Side-chain requirements of a minibinder for a Solirubrobacter pauli TIR domain-containing protein

The site on this TIR domain-containing protein from Solirubrobacter pauli poses a mixed chemical problem. Tryptophans and prolines offer nonpolar surface, but they lie among arginines and exposed loop backbone that need polar partners or water. A 63-residue helical minibinder has to accommodate both. Every structure and binding outcome described here is computed rather than measured.

Target sequence: MSYEYDIFVSYTRAGVAGDWVRNYFHGELRGWLEETMETPPRIFWDRDIETGQNWPQKLQDALARSRFLVPVFTHTYFRSRWCMSEFDTMAARCEDAGDAALIFPVRFHGDRAQFPERARSIQDTDMRDWAYTTRGFADTSKYLDFVDAVKALCQAIAAAVPHAPAWSADWPTLQVTPTAPAPMVVVPRL

Starting binder sequence: DPELERAERAVEEAKREYEENPSPEIYLKVMYAFMALLDLYPEGSEGFREAWREWQEFMERNQ

Backbone model:
Amino acid sequence: MSYEYDIFVSYTRAGVAGDWVRNYFHGELRGWLEETMETPPRIFWDRDIETGQNWPQKLQDALARSRFLVPVFTHTYFRSRWCMSEFDTMAARCEDAGDAALIFPVRFHGDRAQFPERARSIQDTDMRDWAYTTRGFADTSKYLDFVDAVKALCQAIAAAVPHAPAWSADWPTLQVTPTAPAPMVVVPRL
Amino acid sequence: DPELERAERAVEEAKREYEENPSPEIYLKVMYAFMALLDLYPEGSEGFREAWREWQEFMERNQ
Repeated sequence: MSYEYDIFVSYTRAGVAGDWVRNYFHGELRGWLEETMETPPRIFWDRDIETGQNWPQKLQDALARSRFLVPVFTHTYFRSRWCMSEFDTMAARCEDAGDAALIFPVRFHGDRAQFPERARSIQDTDMRDWAYTTRGFADTSKYLDFVDAVKALCQAIAAAVPHAPAWSADWPTLQVTPTAPAPMVVVPRL
Repeated sequence: DPELERAERAVEEAKREYEENPSPEIYLKVMYAFMALLDLYPEGSEGFREAWREWQEFMERNQ
């Protein structure tokens, strides 16, 4: 078997981050990866989950078959067990592959000082100045700067392709399991 | 718990929307609402098991 996707986009699917990915980020990412990669990019995101599919299984399969992770960092990302499982799975693969560059975060919102240490150790692309979900963003001068940031991200990804490990059936698997009770230290809700 | 109550309402609203107009896009809205609701429960809790069962029933009904 081989990789099915070049990029797994990891993000909080509800709320403003999800809207930004759907409205602006995914399209620009795809378009500029097409210009920088030798083959058409295969990007996993929420639209690849079909009606009737169970997301933990689909996410597990897709992540195991994805070359790189693009997490969209925000406070809700770090609070999501689904997002953090995706991040931690790819971080474990990085270690297994000799610290290969496999994670290319974008910062949608938040101060790096407040991120978990393991997320702070990875250089992100700061997109906070362009975190708009509203119609008309694409008609503003700020959009040009957003596109420049996406192009820089695509160049970093393309530069990493020759150094990415070949696909392995032994990659760490997604750690979230809904079927077994587990002792949990849960962040309190107030 | 206000956060939990909001998440429960979001699931019910999304399910109702889907029943009125089934589509792949609205299926994903129901899924997102369940993902968010499940994040508010500890794994192994009764609330988690109930929400997970409700998601499974919804998914299976729409396979």

In the starting model, binder helix 2 runs from the target loop around Gly52, across target Trp55 and Trp82, to target Arg81. Binder helix 3 faces target Asn54, Pro56 and Pro178. All mutations are in the binder, and each variant is compared with the baseline, the best design up to that point.

With Leu38 to Tyr and Trp55 to Lys, the predicted grip on the target loosens sharply. No reliable bound structure emerges. Both original residues lie against target Trp55, so crowding from tyrosine or the charge of lysine could be responsible.

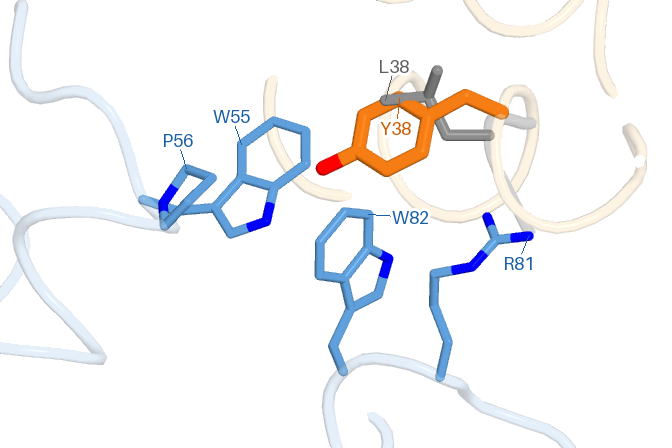
Leu38 to Tyr is overlaid on the baseline pose near target Trp55, Arg81 and Trp82, with the old side chain gray, the new one orange and target residues blue. The close-ups each come from a single predicted structure, whose polar contacts are dashed; the discussion ignores those that don't recur across predictions.

Swapping Asp39 to Asn and Gln56 to Asn gives a much weaker predicted binder, with no dependable placement. Asn39 lacks the charge that pairs with target Arg81, while the shortened residue 56 may no longer reach target Asn54.

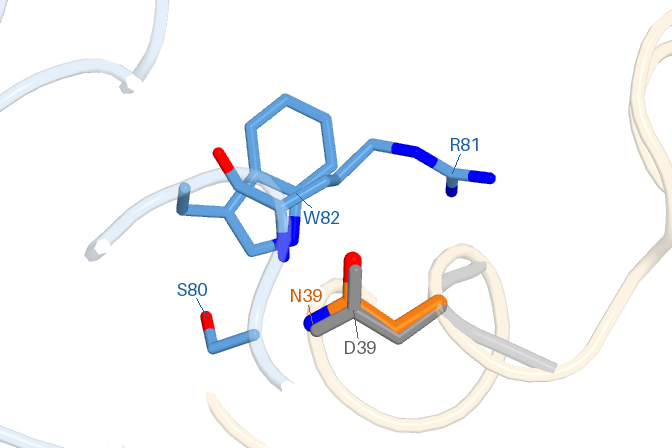
Asp39 to Asn is overlaid on the baseline pose beside target Ser80, Arg81 and Trp82.

Against the baseline, the variant with Leu28 to Met and Asp39 to Met ranks far lower for predicted binding. Its position is uncertain. Methionine cannot reproduce the hydrogen bonds from Asp39 to target Ser80 and Arg81, though altered packing of residue 28 against target Arg47 and Ile49 may also contribute.

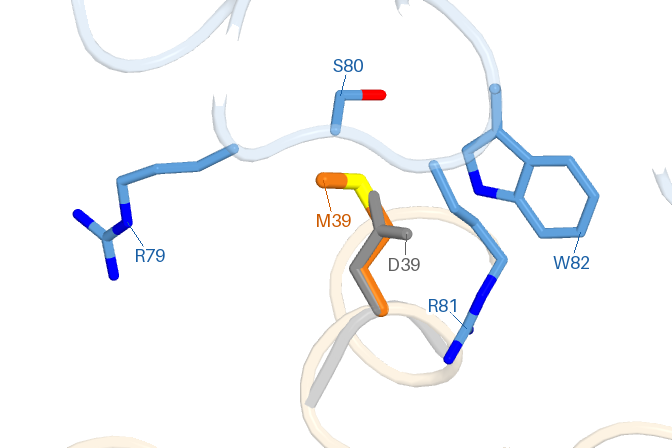
Asp39 to Met is overlaid on the baseline pose near target Arg79, Ser80 and Arg81.

The variant combining Asp39 to Ser and Met59 to Phe shows far poorer computed binding, again without a trustworthy complex. Serine is short and neutral, and a rigid ring may fit target Gly52, Gln53 and Asn54 less well than flexible methionine.

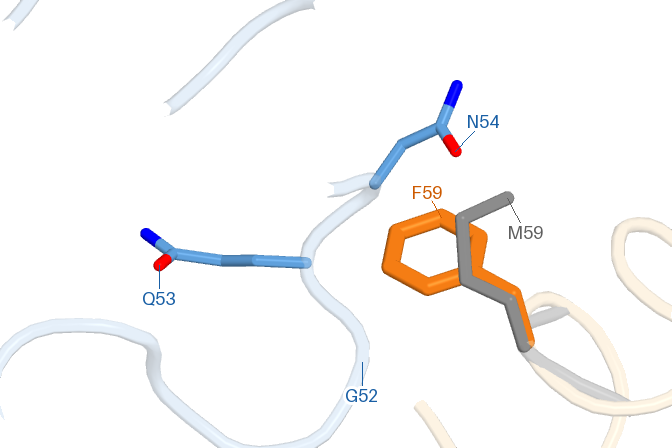
Met59 to Phe is overlaid on the baseline pose beside target Gly52, Gln53 and Asn54.

Given Gly44 to Phe, predicted binding drops steeply and the docking becomes unreliable. Gly44 has no persistent target contact to lose. Its loop may need a backbone conformation that favors glycine, or lack room for a ring.

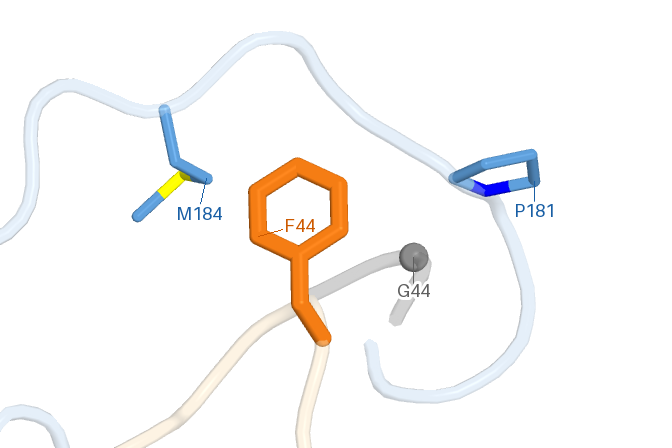
Gly44 to Phe is overlaid on the baseline pose near target Pro181 and Met184.

With Leu28 to Ile, the modelled grip loosens. Leucine rests on target Arg47 and Ile49, whereas isoleucine only grazes target Asp46 and Ile49. Branching next to the backbone probably leaves too little bulk where the target lies.

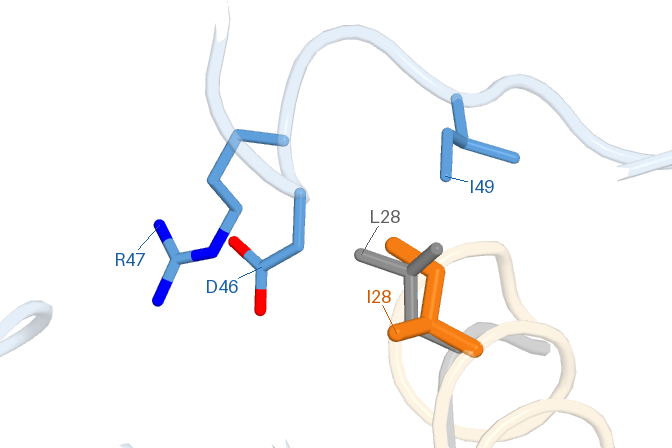
Leu28 to Ile is shown with target Asp46, Arg47 and Ile49.

Introducing Tyr27 to Leu and Trp52 to Phe yields a far weaker predicted binder that cannot be placed with confidence. Tyr27 hydrogen-bonds to the backbone of target Gly52 and Gln53, which a leucine side chain cannot do. Phenylalanine also offers less surface to target Trp55, Pro56 and Pro178, so either loss could matter.

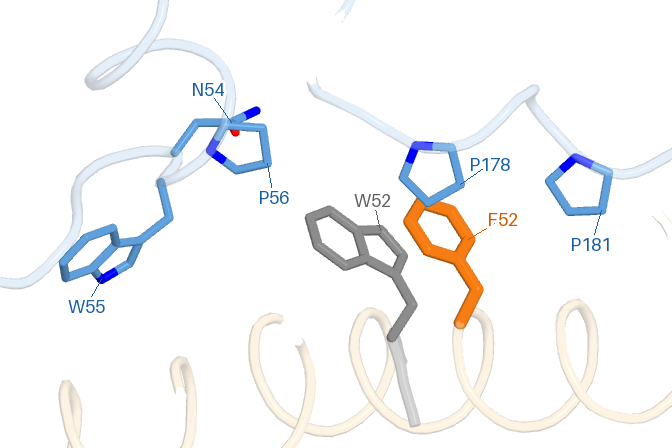
Trp52 to Phe is shown with target Trp55, Pro56 and Pro178.

The Leu38 to Gln variant ranks far below the baseline in predicted binding, and its bound arrangement is unresolved. Leu38 contacts target Trp55 and Trp82, where burying an amide is probably costly. Together with the tyrosine variant, this suggests a preference for a compact nonpolar residue.

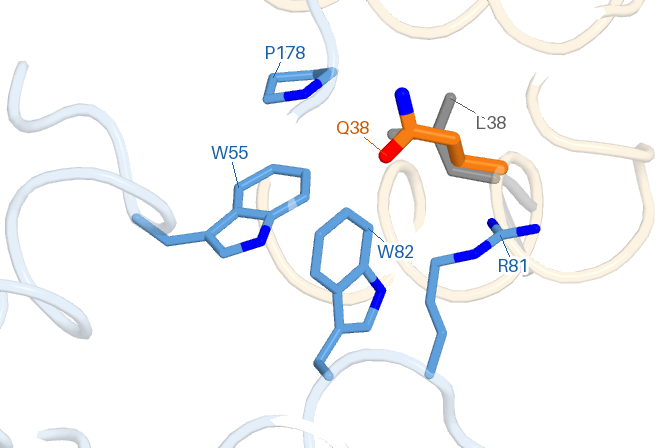
Leu38 to Gln is overlaid on the baseline pose among target Trp55, Arg81 and Trp82.

The Leu40 to Gly variant shows essentially unchanged predicted binding. Neither residue engages the target consistently, which may explain the tolerance. The baseline keeps leucine.

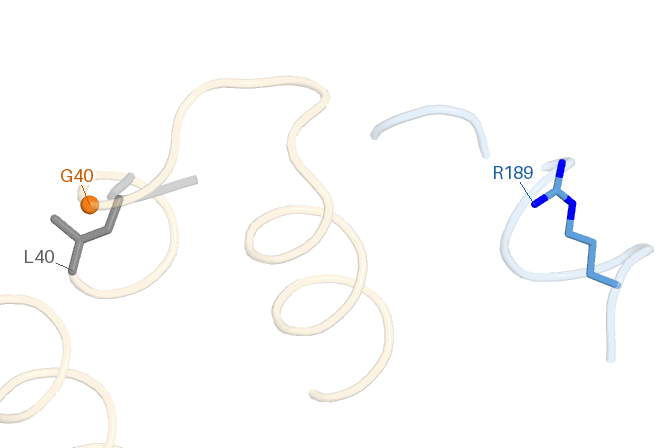
Leu40 to Gly is shown with target Arg189.

Given Phe34 to Thr and Gln63 to His, computed binding stays about level. Thr34 still meets target Trp55, while His63 loses the hydrogen bond to the backbone of target Gly52 and only brushes that residue. Neither the ring nor this bond appears essential, and neither mutation is kept.

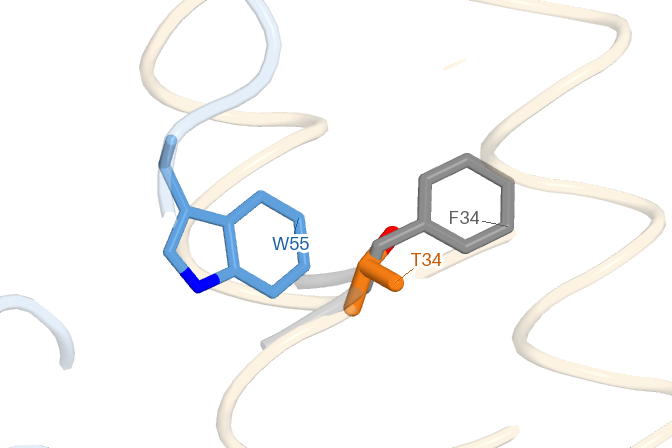
Phe34 to Thr is shown beside target Trp55.

With Trp55 to Met, the predicted grip tightens, and this variant becomes the baseline. The binder's tryptophan contacts target Trp55 and hydrogen-bonds to target Asn54, whereas methionine settles on target Pro56. The binder shifts, bringing its Leu28 and Tyr32 onto target Trp55 and its Trp52 onto target Trp82. Binder Tyr27 gives up some loop contacts, including its bond to the backbone of target Gln53. A slimmer nonpolar side chain plausibly lets the helices seat better around the target's tryptophans.

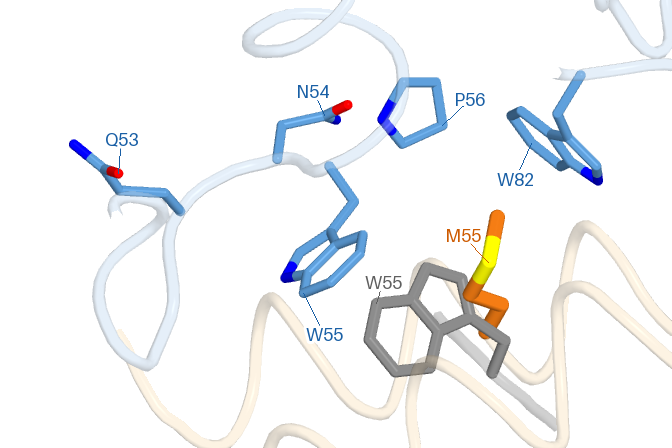
Binder Trp55 to Met is shown with target Asn54, Trp55, Pro56 and Trp82.

Changing Trp52 to Leu leaves a much weaker predicted binder, with no convincing docked model. Binder Trp52 now spans target Pro56, Trp82, Val176, Thr177 and Pro178. Leucine is probably too small to bridge these surfaces.

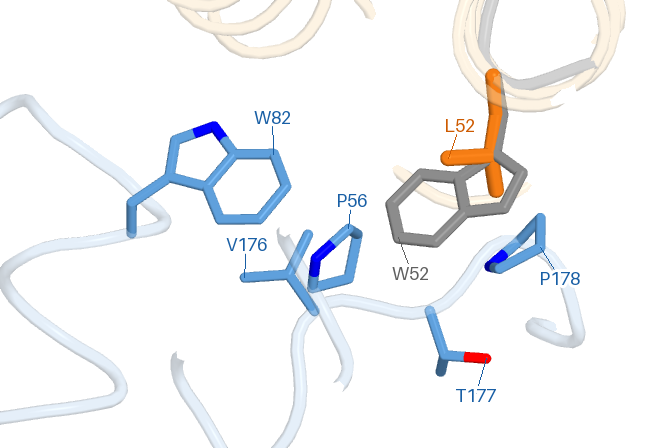
Trp52 to Leu is overlaid on the baseline pose among target Pro56, Trp82, Val176 and Pro178.

The variant with Met31 to Trp and Met59 to Thr ranks lower than the baseline for predicted binding. Trp31 extends beyond target Trp55 to reach Asn54 and Pro56, and binder Asp39 regains a salt bridge to target Arg81 that the baseline now lacks. However, Thr59 retains only target Asn54, losing target Trp55 and Pro56. That loss, or crowding by the new ring, may outweigh the gains.

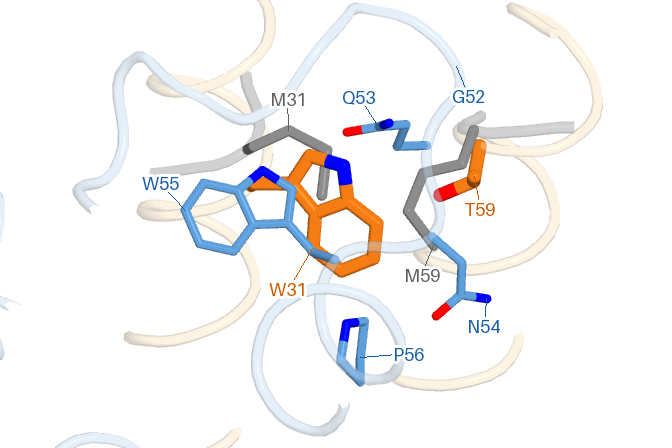
Met59 to Thr and Met31 to Trp are shown with target Asn54, Trp55 and Pro56.

The variant carrying Arg49 to Thr and Trp52 to Val shows much poorer modelled binding and no secure orientation. Arg49 only skims target Pro178 and Ala180, so shrinking residue 52 is the likelier cause, consistent with the leucine result.

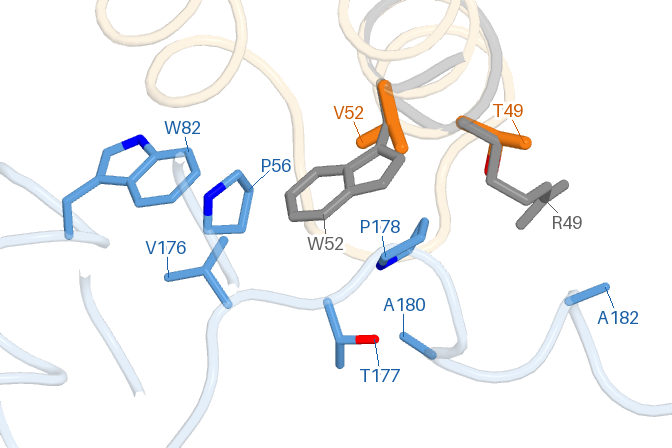
Trp52 to Val and Arg49 to Thr are overlaid on the baseline pose near target Pro56, Trp82, Pro178 and Ala180.

Given Asp39 to Asn and Phe48 to Trp, predicted binding falls sharply and the complex is poorly defined. Asp39 accepts hydrogen bonds from target Ser80 and the Arg81 backbone, a role that may suit a carboxylate better than an amide. Tryptophan may also overfill the space Phe48 occupies by target Arg81 and Pro178.

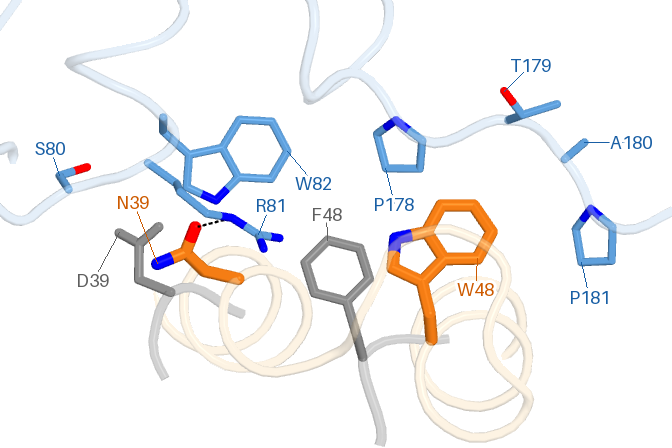
Phe48 to Trp and Asp39 to Asn are shown with target Ser80, Arg81 and Pro178.

With Leu28 to Gln and Glu43 to Gln, the computed grip tightens, and both mutations enter the baseline. Gln28 keeps leucine's packing against target Arg47 and Trp55 and adds a hydrogen bond to that arginine. Glu43 has only glancing contact with target Arg81, whereas Gln43 lies against target Arg81 and Thr177 and bonds to the threonine's backbone. Binder Phe48 loses contact with target Arg81. Either amide, or both, could account for the improvement.

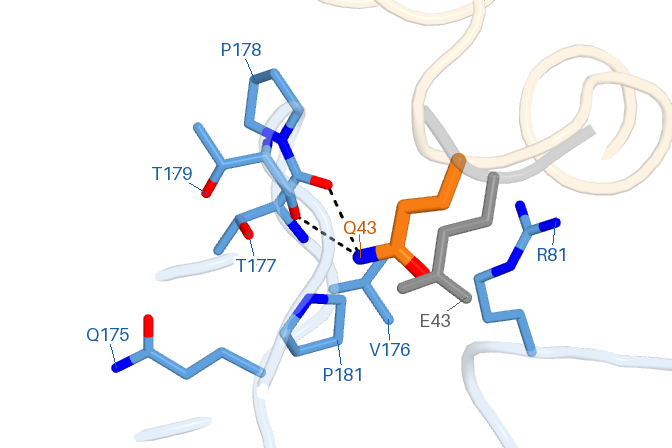
Glu43 to Gln is shown with target Arg81, Thr177 and Pro178.

Swapping Gln28 to Tyr and Ala33 to Gln produces a stronger predicted binder, which becomes the baseline. Tyr28 still rests on target Arg47 and Trp55, but its hydrogen bonding moves to the backbone of target Arg47 and Ile49. Binder Tyr32 gains contact with target Arg22 and a bond to target Arg47. At target Thr177, binder Gln43 gains a side-chain hydrogen bond, while it and binder Trp52 lose packing. Residue 33 has no lasting target contact in either form, so the tyrosine is the more plausible contributor, although it is not tested alone.

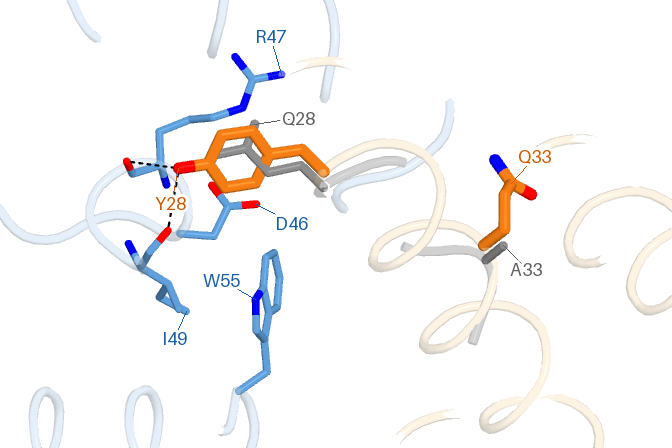
Gln28 to Tyr and Ala33 to Gln are shown with target Asp46, Arg47, Ile49 and Trp55.

The variant with Pro24 to Ala and Met59 to Val ranks far below the baseline for predicted binding. Residue 24 just grazes target Thr51 in both forms. Val59, like threonine earlier, keeps target Asn54 but loses target Trp55 and Pro56, suggesting that short branched residues lack the necessary reach. Other contacts rearrange, with binder Tyr32 trading its bond to target Arg47 for one to target Arg22, and an effect of removing the proline cannot be excluded.

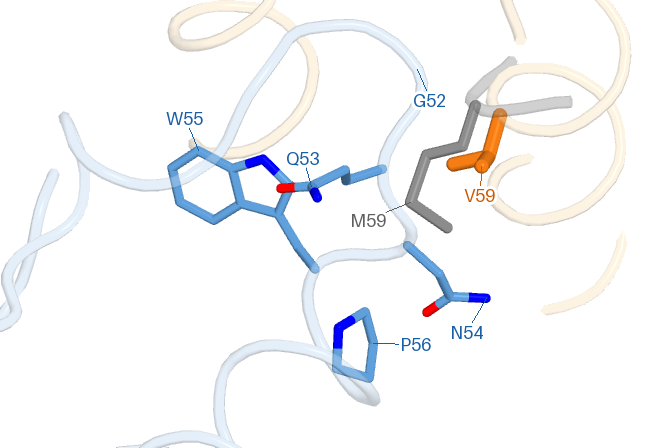
Met59 to Val is shown with target Asn54, Trp55 and Pro56.

The best design overall carries Leu28 to Tyr, Ala33 to Gln, Glu43 to Gln and Trp55 to Met. Its predicted binding is far better than that of the start, and its interface is modelled with confidence.

Final binder sequence: DPELERAERAVEEAKREYEENPSPEIYYKVMYQFMALLDLYPQGSEGFREAWREMQEFMERNQ

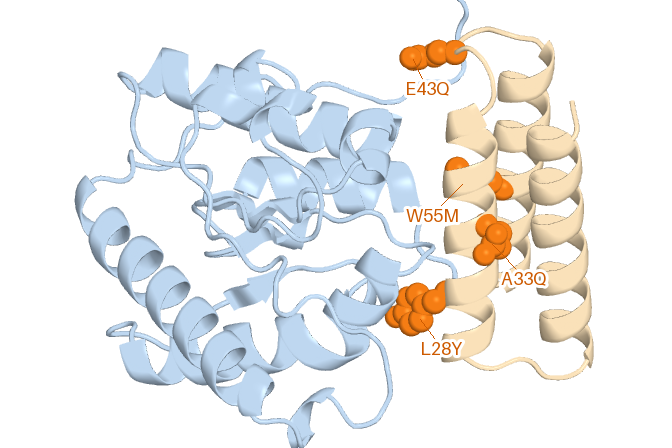
The whole final complex has the target in pale blue, the binder in pale orange and the side chains that differ from the start as orange spheres.

For this target, the predictions favor a nonpolar core over its Trp55, Pro56, Trp82 and Pro178. The binder supplies this with a large aromatic Trp52, a compact Leu38 and flexible methionines at 31, 35, 55 and 59. At the rim, the models favor hydrogen-bonding side chains: binder Tyr27 toward target Gly52, binder Tyr28 and Tyr32 around target Asp46 and Arg47, binder Asp39 at target Ser80 and Arg81, and binder Gln43 at target Thr177. Binder positions 34, 40 and 63 appear tolerant.

The clearest changes to avoid in the binder are shrinking Trp52, making Leu38 polar, placing a bulky ring at Gly44 and putting isoleucine at 28. Replacing Asp39 or shortening Met59 also accompanies poorer predicted binding in every case tried, though always alongside another mutation.